Designing a minibinder against a Galdieria SprT-like protein

The binder covers an exposed strand, part of a helix and several surrounding loops on its target, an SprT-like domain-containing protein from Galdieria. All structures here are computed, and each effect on binding is judged from a predicted interface, not measured.

Target sequence: MNSYSTLESQDIQVVPFIDIHELFMAFNRLYFEGKLDRVTIEWSKRMTLCAGLCECCVFSNSCRIKLSQPLLSLRPVTDLVDTILHECIHAYLFMTGSITDHDAHGRDFIYHMNRINQDVGSHITIYHSFIDEVEHYRQHHWRCTQCDWVIKRAMNRPPSCKDPWWNVHQLRCNGQFYKVKQPSKRTASSQMLPLETYFSKYK

Starting binder: MKIEKFSNEQLQEILNDLDDEELLDSSDKNVLIYDGTGPQIISIKNGEIIIREYAMSEETAEEVSEKAKLIKELQ

Computed backbone of the complex, before any changes:
Amino acid sequence: MNSYSTLESQDIQVVPFIDIHELFMAFNRLYFEGKLDRVTIEWSKRMTLCAGLCECCVFSNSCRIKLSQPLLSLRPVTDLVDTILHECIHAYLFMTGSITDHDAHGRDFIYHMNRINQDVGSHITIYHSFIDEVEHYRQHHWRCTQCDWVIKRAMNRPPSCKDPWWNVHQLRCNGQFYKVKQPSKRTASSQMLPLETYFSKYK
Amino acid sequence: MKIEKFSNEQLQEILNDLDDEELLDSSDKNVLIYDGTGPQIISIKNGEIIIREYAMSEETAEEVSEKAKLIKELQ
């Protein structure tokens, strides 16, 4: 807490202590037997429904983990750690061939989730609980002219006949959807980087 | 376990902003498994098999399952 803290107090930009790549490499060594060397990790700026994604390529024998910058930037660092570990379990099961069923979070996943939670004191879960944060990013709203149904989406994709519910709705309610809310471009863009700012302050 | 084939456009509608890549546009085949504790997407693209595992809320997992069922009923 000596020379490093002095640098921060002088308003010098500090290199982040918590780099997701450094966290991942440490977790790989400590909790996954070093078996994730063909696995990469990165931020996603657009992911707003999921906290993370593990994409596994069977013939390449590799994985790519993506973390939601929008959702995780609204959460404590412990939720970032738990999310990284969650995706690491998926990658580990893939890389070791230890999957015994087709459930995304079957017995093998739960075994490692419990092992790491017990050993580390983490709170890895099957489902994330960032419900309000997901809803926060659903800033495109359409309302039906005839009923009270409001469609909320994170993308500017109007309700249309491509929606699976469209035909059933149109048979029961002969209304049309019109836009009632959209985000301002400046507000959505400028407010979505607090995590990186956050880490640069707390090193 | 429910294994269903969907077009890339149908998967985009089911999955909403789950994935920030356009991988689904160029996939030869897509299979959605959605009866478990979250959707798994298995894609075949240019001779590669790609498995996607998502960390989502329970509410989102249920929404994906319901959307997939609705699309199946319309086919």

The 75-residue binder pairs its fourth strand, positions 48 to 55, with that target strand. Each candidate alters the working design, the best so far. Target residues are labelled as such; all others are the binder's.

What comes of E21D and L23H in the second helix, where E21 grazes target R46 and L23 has no lasting contact?

Prediction: Binding is expected to stay about the same. D21 forms salt bridges with target R46 and K66 without evident benefit, and H23 finds no partner. The starting binder remains the working design.

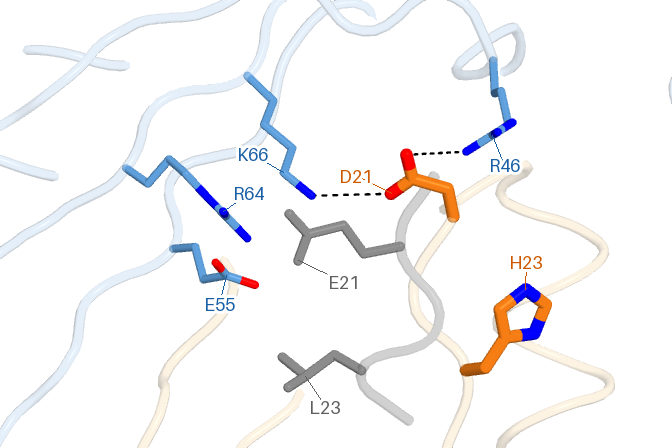
E21D and L23H are shown with old side chains gray, new ones orange, and target R46, E55, R64 and K66 blue. Dashes in these pictures mark polar contacts in a single prediction; the description keeps to bonds found in a majority of the models.

What about L18Y and R52E? First-helix L18 rests on target L49 and C50, while fourth-strand R52 touches target L53 and forms a salt bridge with target E55.

Prediction: Predicted binding is far weaker, with no reliable pose. Placing one acid opposite another may contribute, as may crowding by the tyrosine.

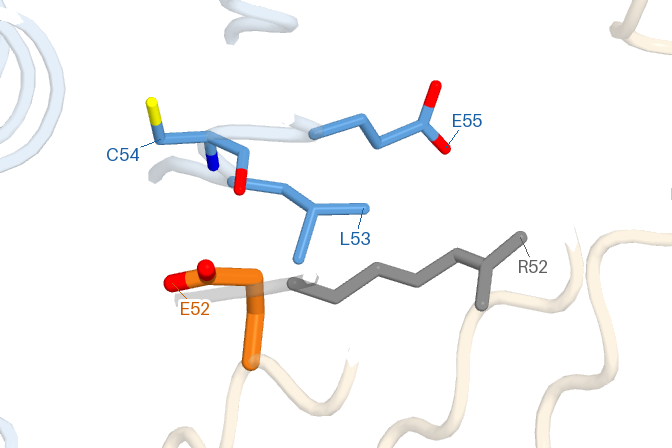
R52E is shown with target L53, C54 and E55.

How do T37Y and I51W fare? Loop residue T37 hydrogen-bonds to target D103 and H105; I51 pairs with target C56 and touches target V58.

Prediction: The predicted effect is strongly negative, and the binder's placement becomes uncertain. Either ring may be too bulky for its site.

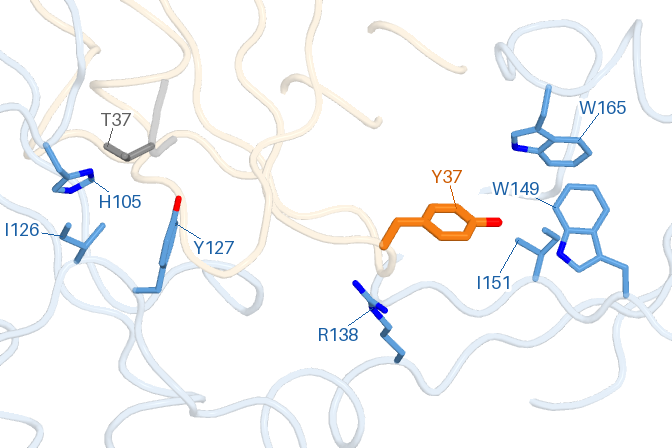
T37Y, laid onto the earlier pose, appears with target H105, I126 and Y127.

What follows from A55Y and S57T? A55 ends the pairing strand against target G52 and H86, and S57, in the next loop, meets target H128.

Prediction: The modelled interface improves, and both changes enter the working design. Y55 keeps the backbone pairing, adds packing against target A51, T83, I126, Y127 and H128, and hydrogen-bonds to target T125. T57 still touches target H128. Tyrosine plausibly fills space that alanine leaves empty, though neither change is tested alone.

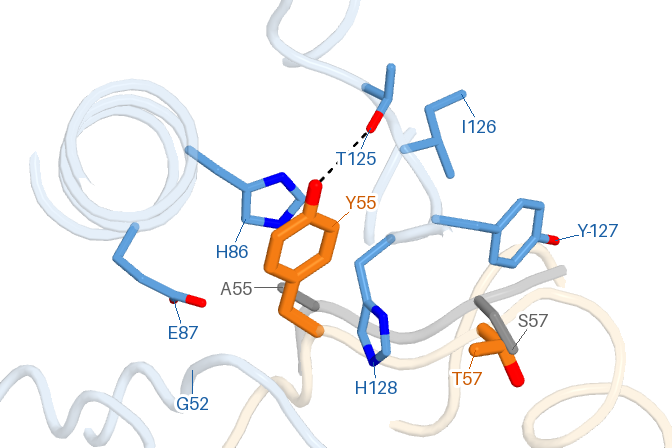
A55Y and S57T appear with target H86, T125, Y127 and H128.

What do D17E and Y54D do, when first-helix D17 touches target L49 and strand residue Y54 covers target C50 and L53?

Prediction: This candidate is predicted to bind much worse and has no dependable pose. A charge replacing a ring on a nonpolar patch is a likely cost.

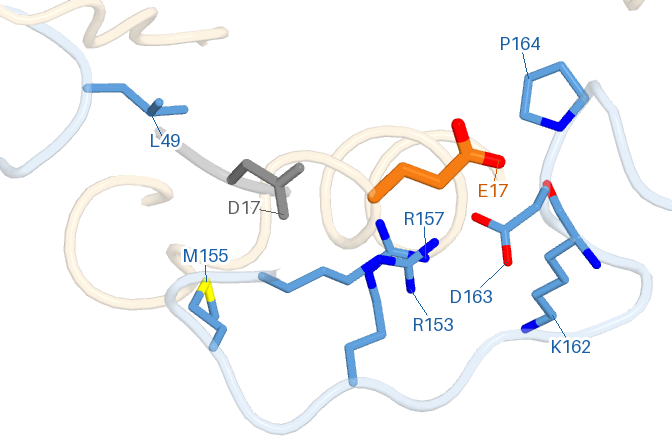
D17E, overlaid on the earlier pose, appears with target L49, M155 and R157.

And Y54S with T57V, replacing the ring over target C50 and L53 and the threonine against target H128?

Prediction: Predicted binding is weaker. S54 only skims its patch, while V57 touches target H128 and I131. The lost aromatic packing may outweigh anything valine adds.

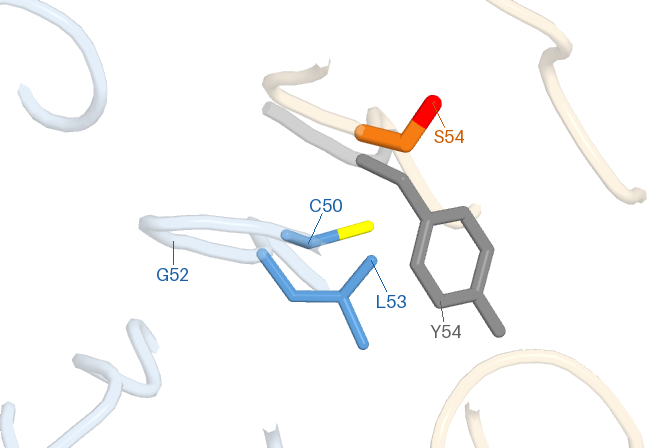
Y54S is shown with target C50, G52 and L53.

What happens with D17I and E48K? D17 touches target L49; E48 starts the pairing strand, lying against target C57 and F59 and hydrogen-bonding to target F59 and S60.

Prediction: The modelled interface deteriorates sharply. I17 meets target P164, K48 trades the hydrogen bonds for a salt bridge with target E55, and T37 loses target D103. This pattern suggests that the binder shifts.

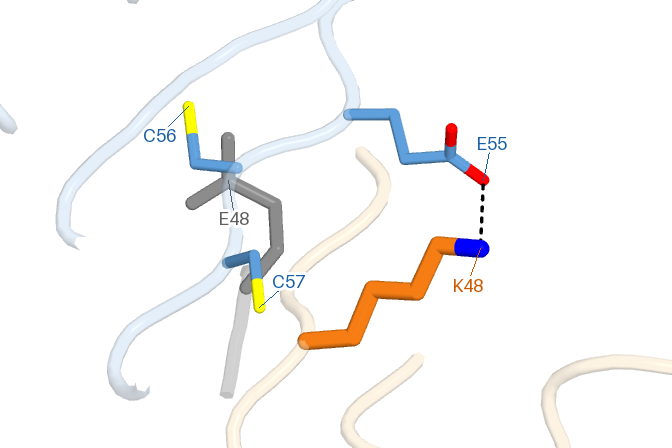
E48K appears with target E55, C56 and C57, the old binder laid onto the new pose.

How about Q40M and T57I, where third-strand Q40 lies against target A104 and T57 against target H128?

Prediction: Predicted binding is much weaker. M40 holds no contact, I57 moves to target L49, C50 and V134, and T37 parts from target D103. The larger side chain at 57 may displace its loop.

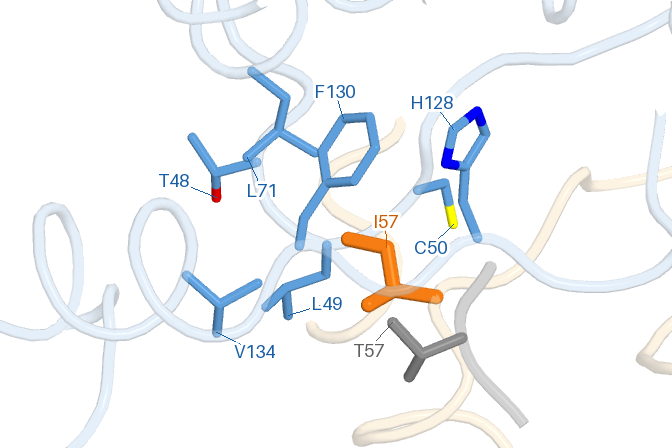
T57I is shown with target L49, C50, H128 and V134.

What is the effect of E58K and A61I in the third helix, where E58 rests on target Y127 and A61 hardly reaches it?

Prediction: The predicted effect is positive, and the working design takes both changes. K58 and I61 each sit against target Y127. Fuller nonpolar cover of that ring may help, but the charge reversal could also matter.

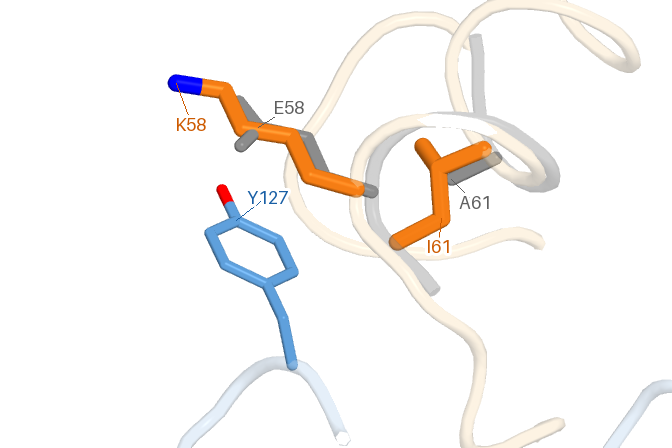
E58K and A61I are shown with target Y127.

What do D17W and E48Y bring? D17 now only brushes the target around L49 and M155, while E48 hydrogen-bonds to target V58, F59 and S60.

Prediction: The pair is predicted to bind worse. W17 makes little contact, and Y48 stays against target C57 and F59 without the hydrogen bonds. A carboxylate probably suits this loop's backbone better.

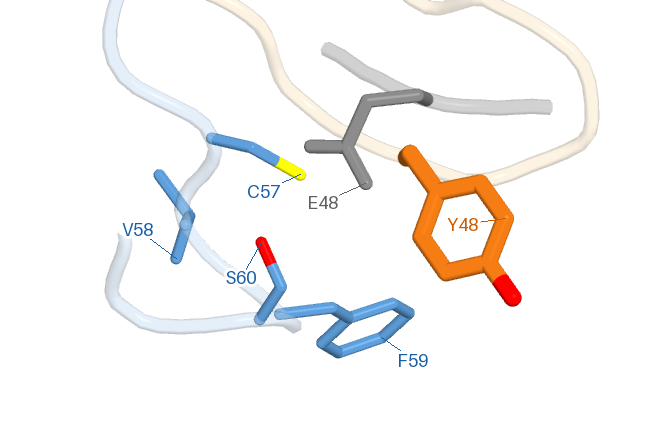
E48Y appears with target C57, V58, F59 and S60.

What of D17S and I71Y, given that D17 makes only glancing contacts and third-helix I71 now has no stable partner?

Prediction: The predicted effect is negative. S17 grazes target R157 and Y71 remains unengaged, which explains little, although E13 loses a salt bridge with target R157.

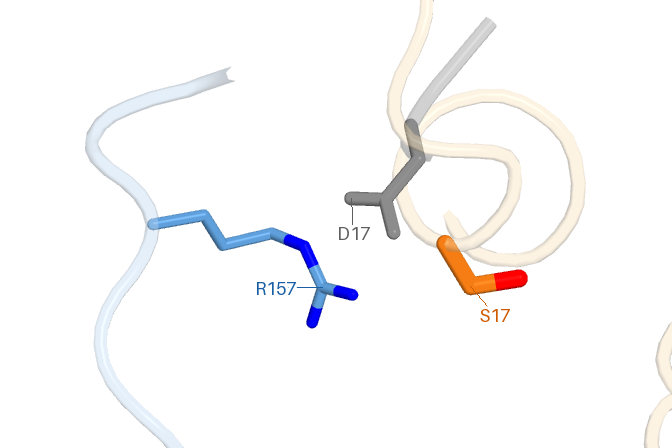
D17S appears with target R157, the old binder overlaid on the new pose.

How do Y54W and E63K compare, with Y54 lying over target C50 and L53 and third-helix E63 just reaching target R138?

Prediction: The modelled interface deteriorates. W54 keeps the same partners, but K63 puts a positive charge near target R138. Repulsion or the larger ring could be responsible.

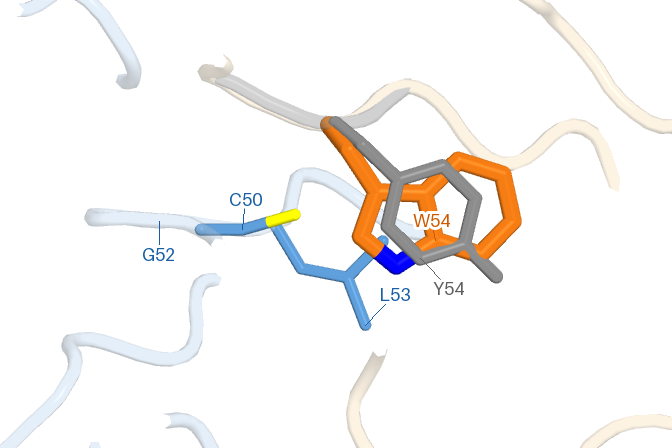
Y54W is shown with target C50, G52 and L53.

What results from Q40Y and I50V? Q40 touches target A104 and hydrogen-bonds to the backbone of target H102; strand residue I50 leans on target E55.

Prediction: Predicted binding is weaker. Both replacements keep their packing partners, but Y40 lacks the hydrogen bond. That loss, or valine's smaller surface, may account for the result.

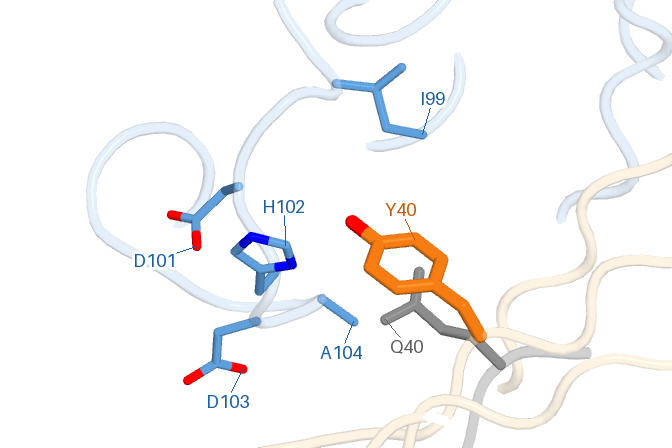
Q40Y appears with target H102, D103 and A104.

And Y55K with K58H, where Y55 nestles among target T83, H86 and T125 to H128, and K58 touches target Y127?

Prediction: This candidate is predicted to bind worse. H58 retains its partner and K55 its backbone pairing, but contacts with target T83, T125 and I126 disappear. A flexible lysine seems to fill this pocket less well than tyrosine.

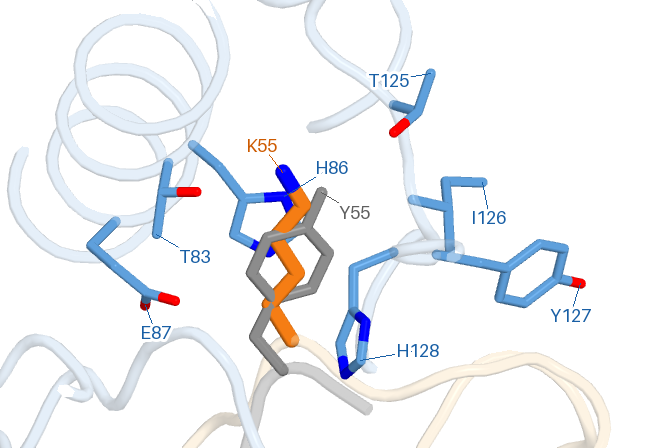
Y55K is shown with target T83, H86, T125 and I126.

What about E48K and E53Y? E48 hydrogen-bonds to the target loop at V58 to S60, and strand residue E53 hydrogen-bonds to target H90, close to acidic target E87.

Prediction: The predicted effect is negative. K48 touches target C57 and F59, and Y53 lies against target C54, C56, H90 and A104. Both lose their side-chain hydrogen bonds, which packing apparently does not replace.

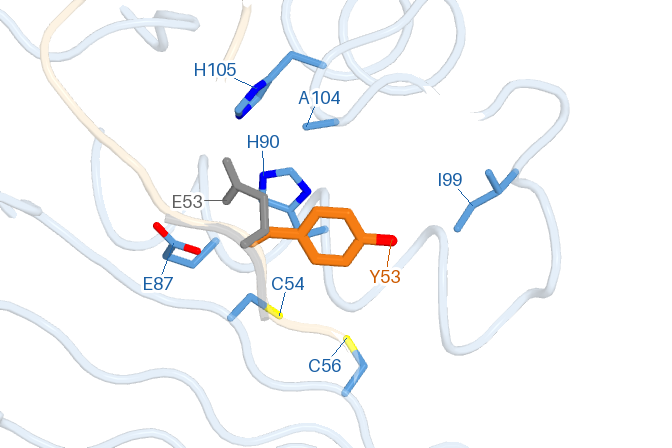
E53Y appears with target C54, C56, H90 and A104.

How do I49Q and E53K fare, with strand residue I49 against target V58 and F59, and E53 bonded to target H90?

Prediction: The modelled interface deteriorates. Q49 keeps the same neighbours, while K53 ends the like-charge pairing with target E87 but loses the bond to target H90. That bond may matter more than the repulsion, or glutamine may suit its nonpolar surroundings poorly.

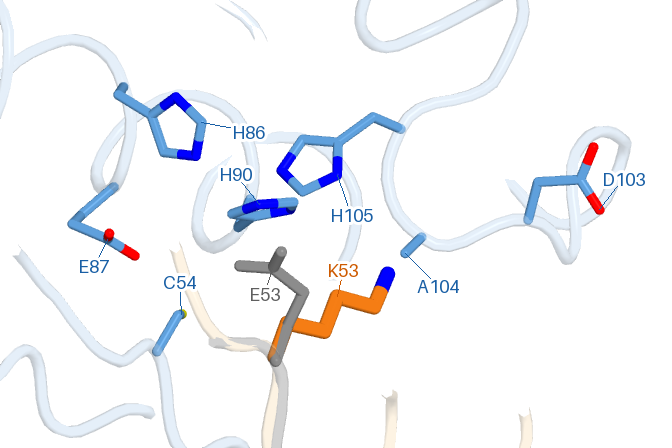
E53K is shown with target C54, E87 and H90.

What comes of Y54F and K58E, which remove the hydroxyl from the ring over target C50 and L53 and restore glutamate beside target Y127?

Prediction: Predicted binding is weaker. Both positions keep their partners, so local contacts do not explain it. Elsewhere, salt bridges to target R64 and R157 are lost.

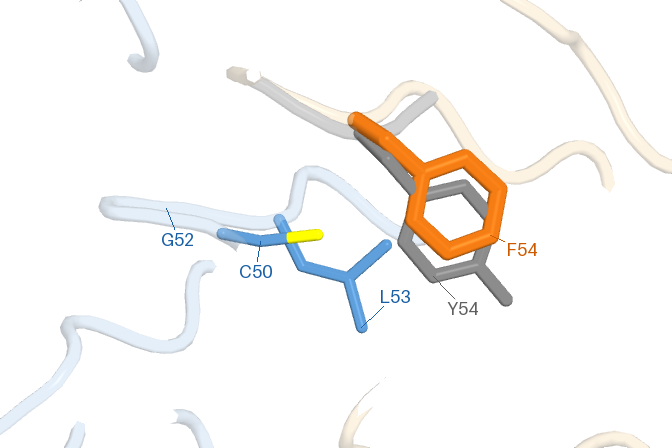
Y54F appears with target C50, G52 and L53.

The best design overall carries A55Y, S57T, E58K and A61I. It is predicted to bind better than the start, with a confidently modelled interface.

Final binder: MKIEKFSNEQLQEILNDLDDEELLDSSDKNVLIYDGTGPQIISIKNGEIIIREYYMTKETIEEVSEKAKLIKELQ

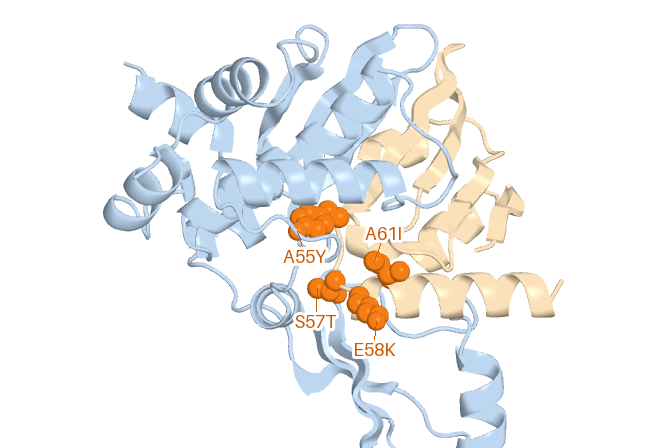
The whole final complex shows the target pale blue, the binder pale orange and the changed side chains as orange spheres.

For this target, the predictions favor a paired strand with glutamate at 48 for the target loop at V58 to S60, isoleucines at 49 to 51, arginine at 52 opposite target E55, and glutamate at 53 for target H90. They favor tyrosine at 54 over target C50 and L53, and at 55 in the pocket by target H86 and T125. Beyond the strand, they favor threonine at 57 on target H128, lysine at 58 with isoleucine at 61 on target Y127, and hydrogen-bonding side chains at 37 and 40 along target H102 to H105.

They disfavor like charges facing target E55 from position 52 or target R138 from 63, small polar residues at 54, and bulk gained at the price of hydrogen bonds. Many candidates predicted to bind worse also loosen the hold of T37 on target D103. Because changes come in pairs, each single-position preference remains an inference.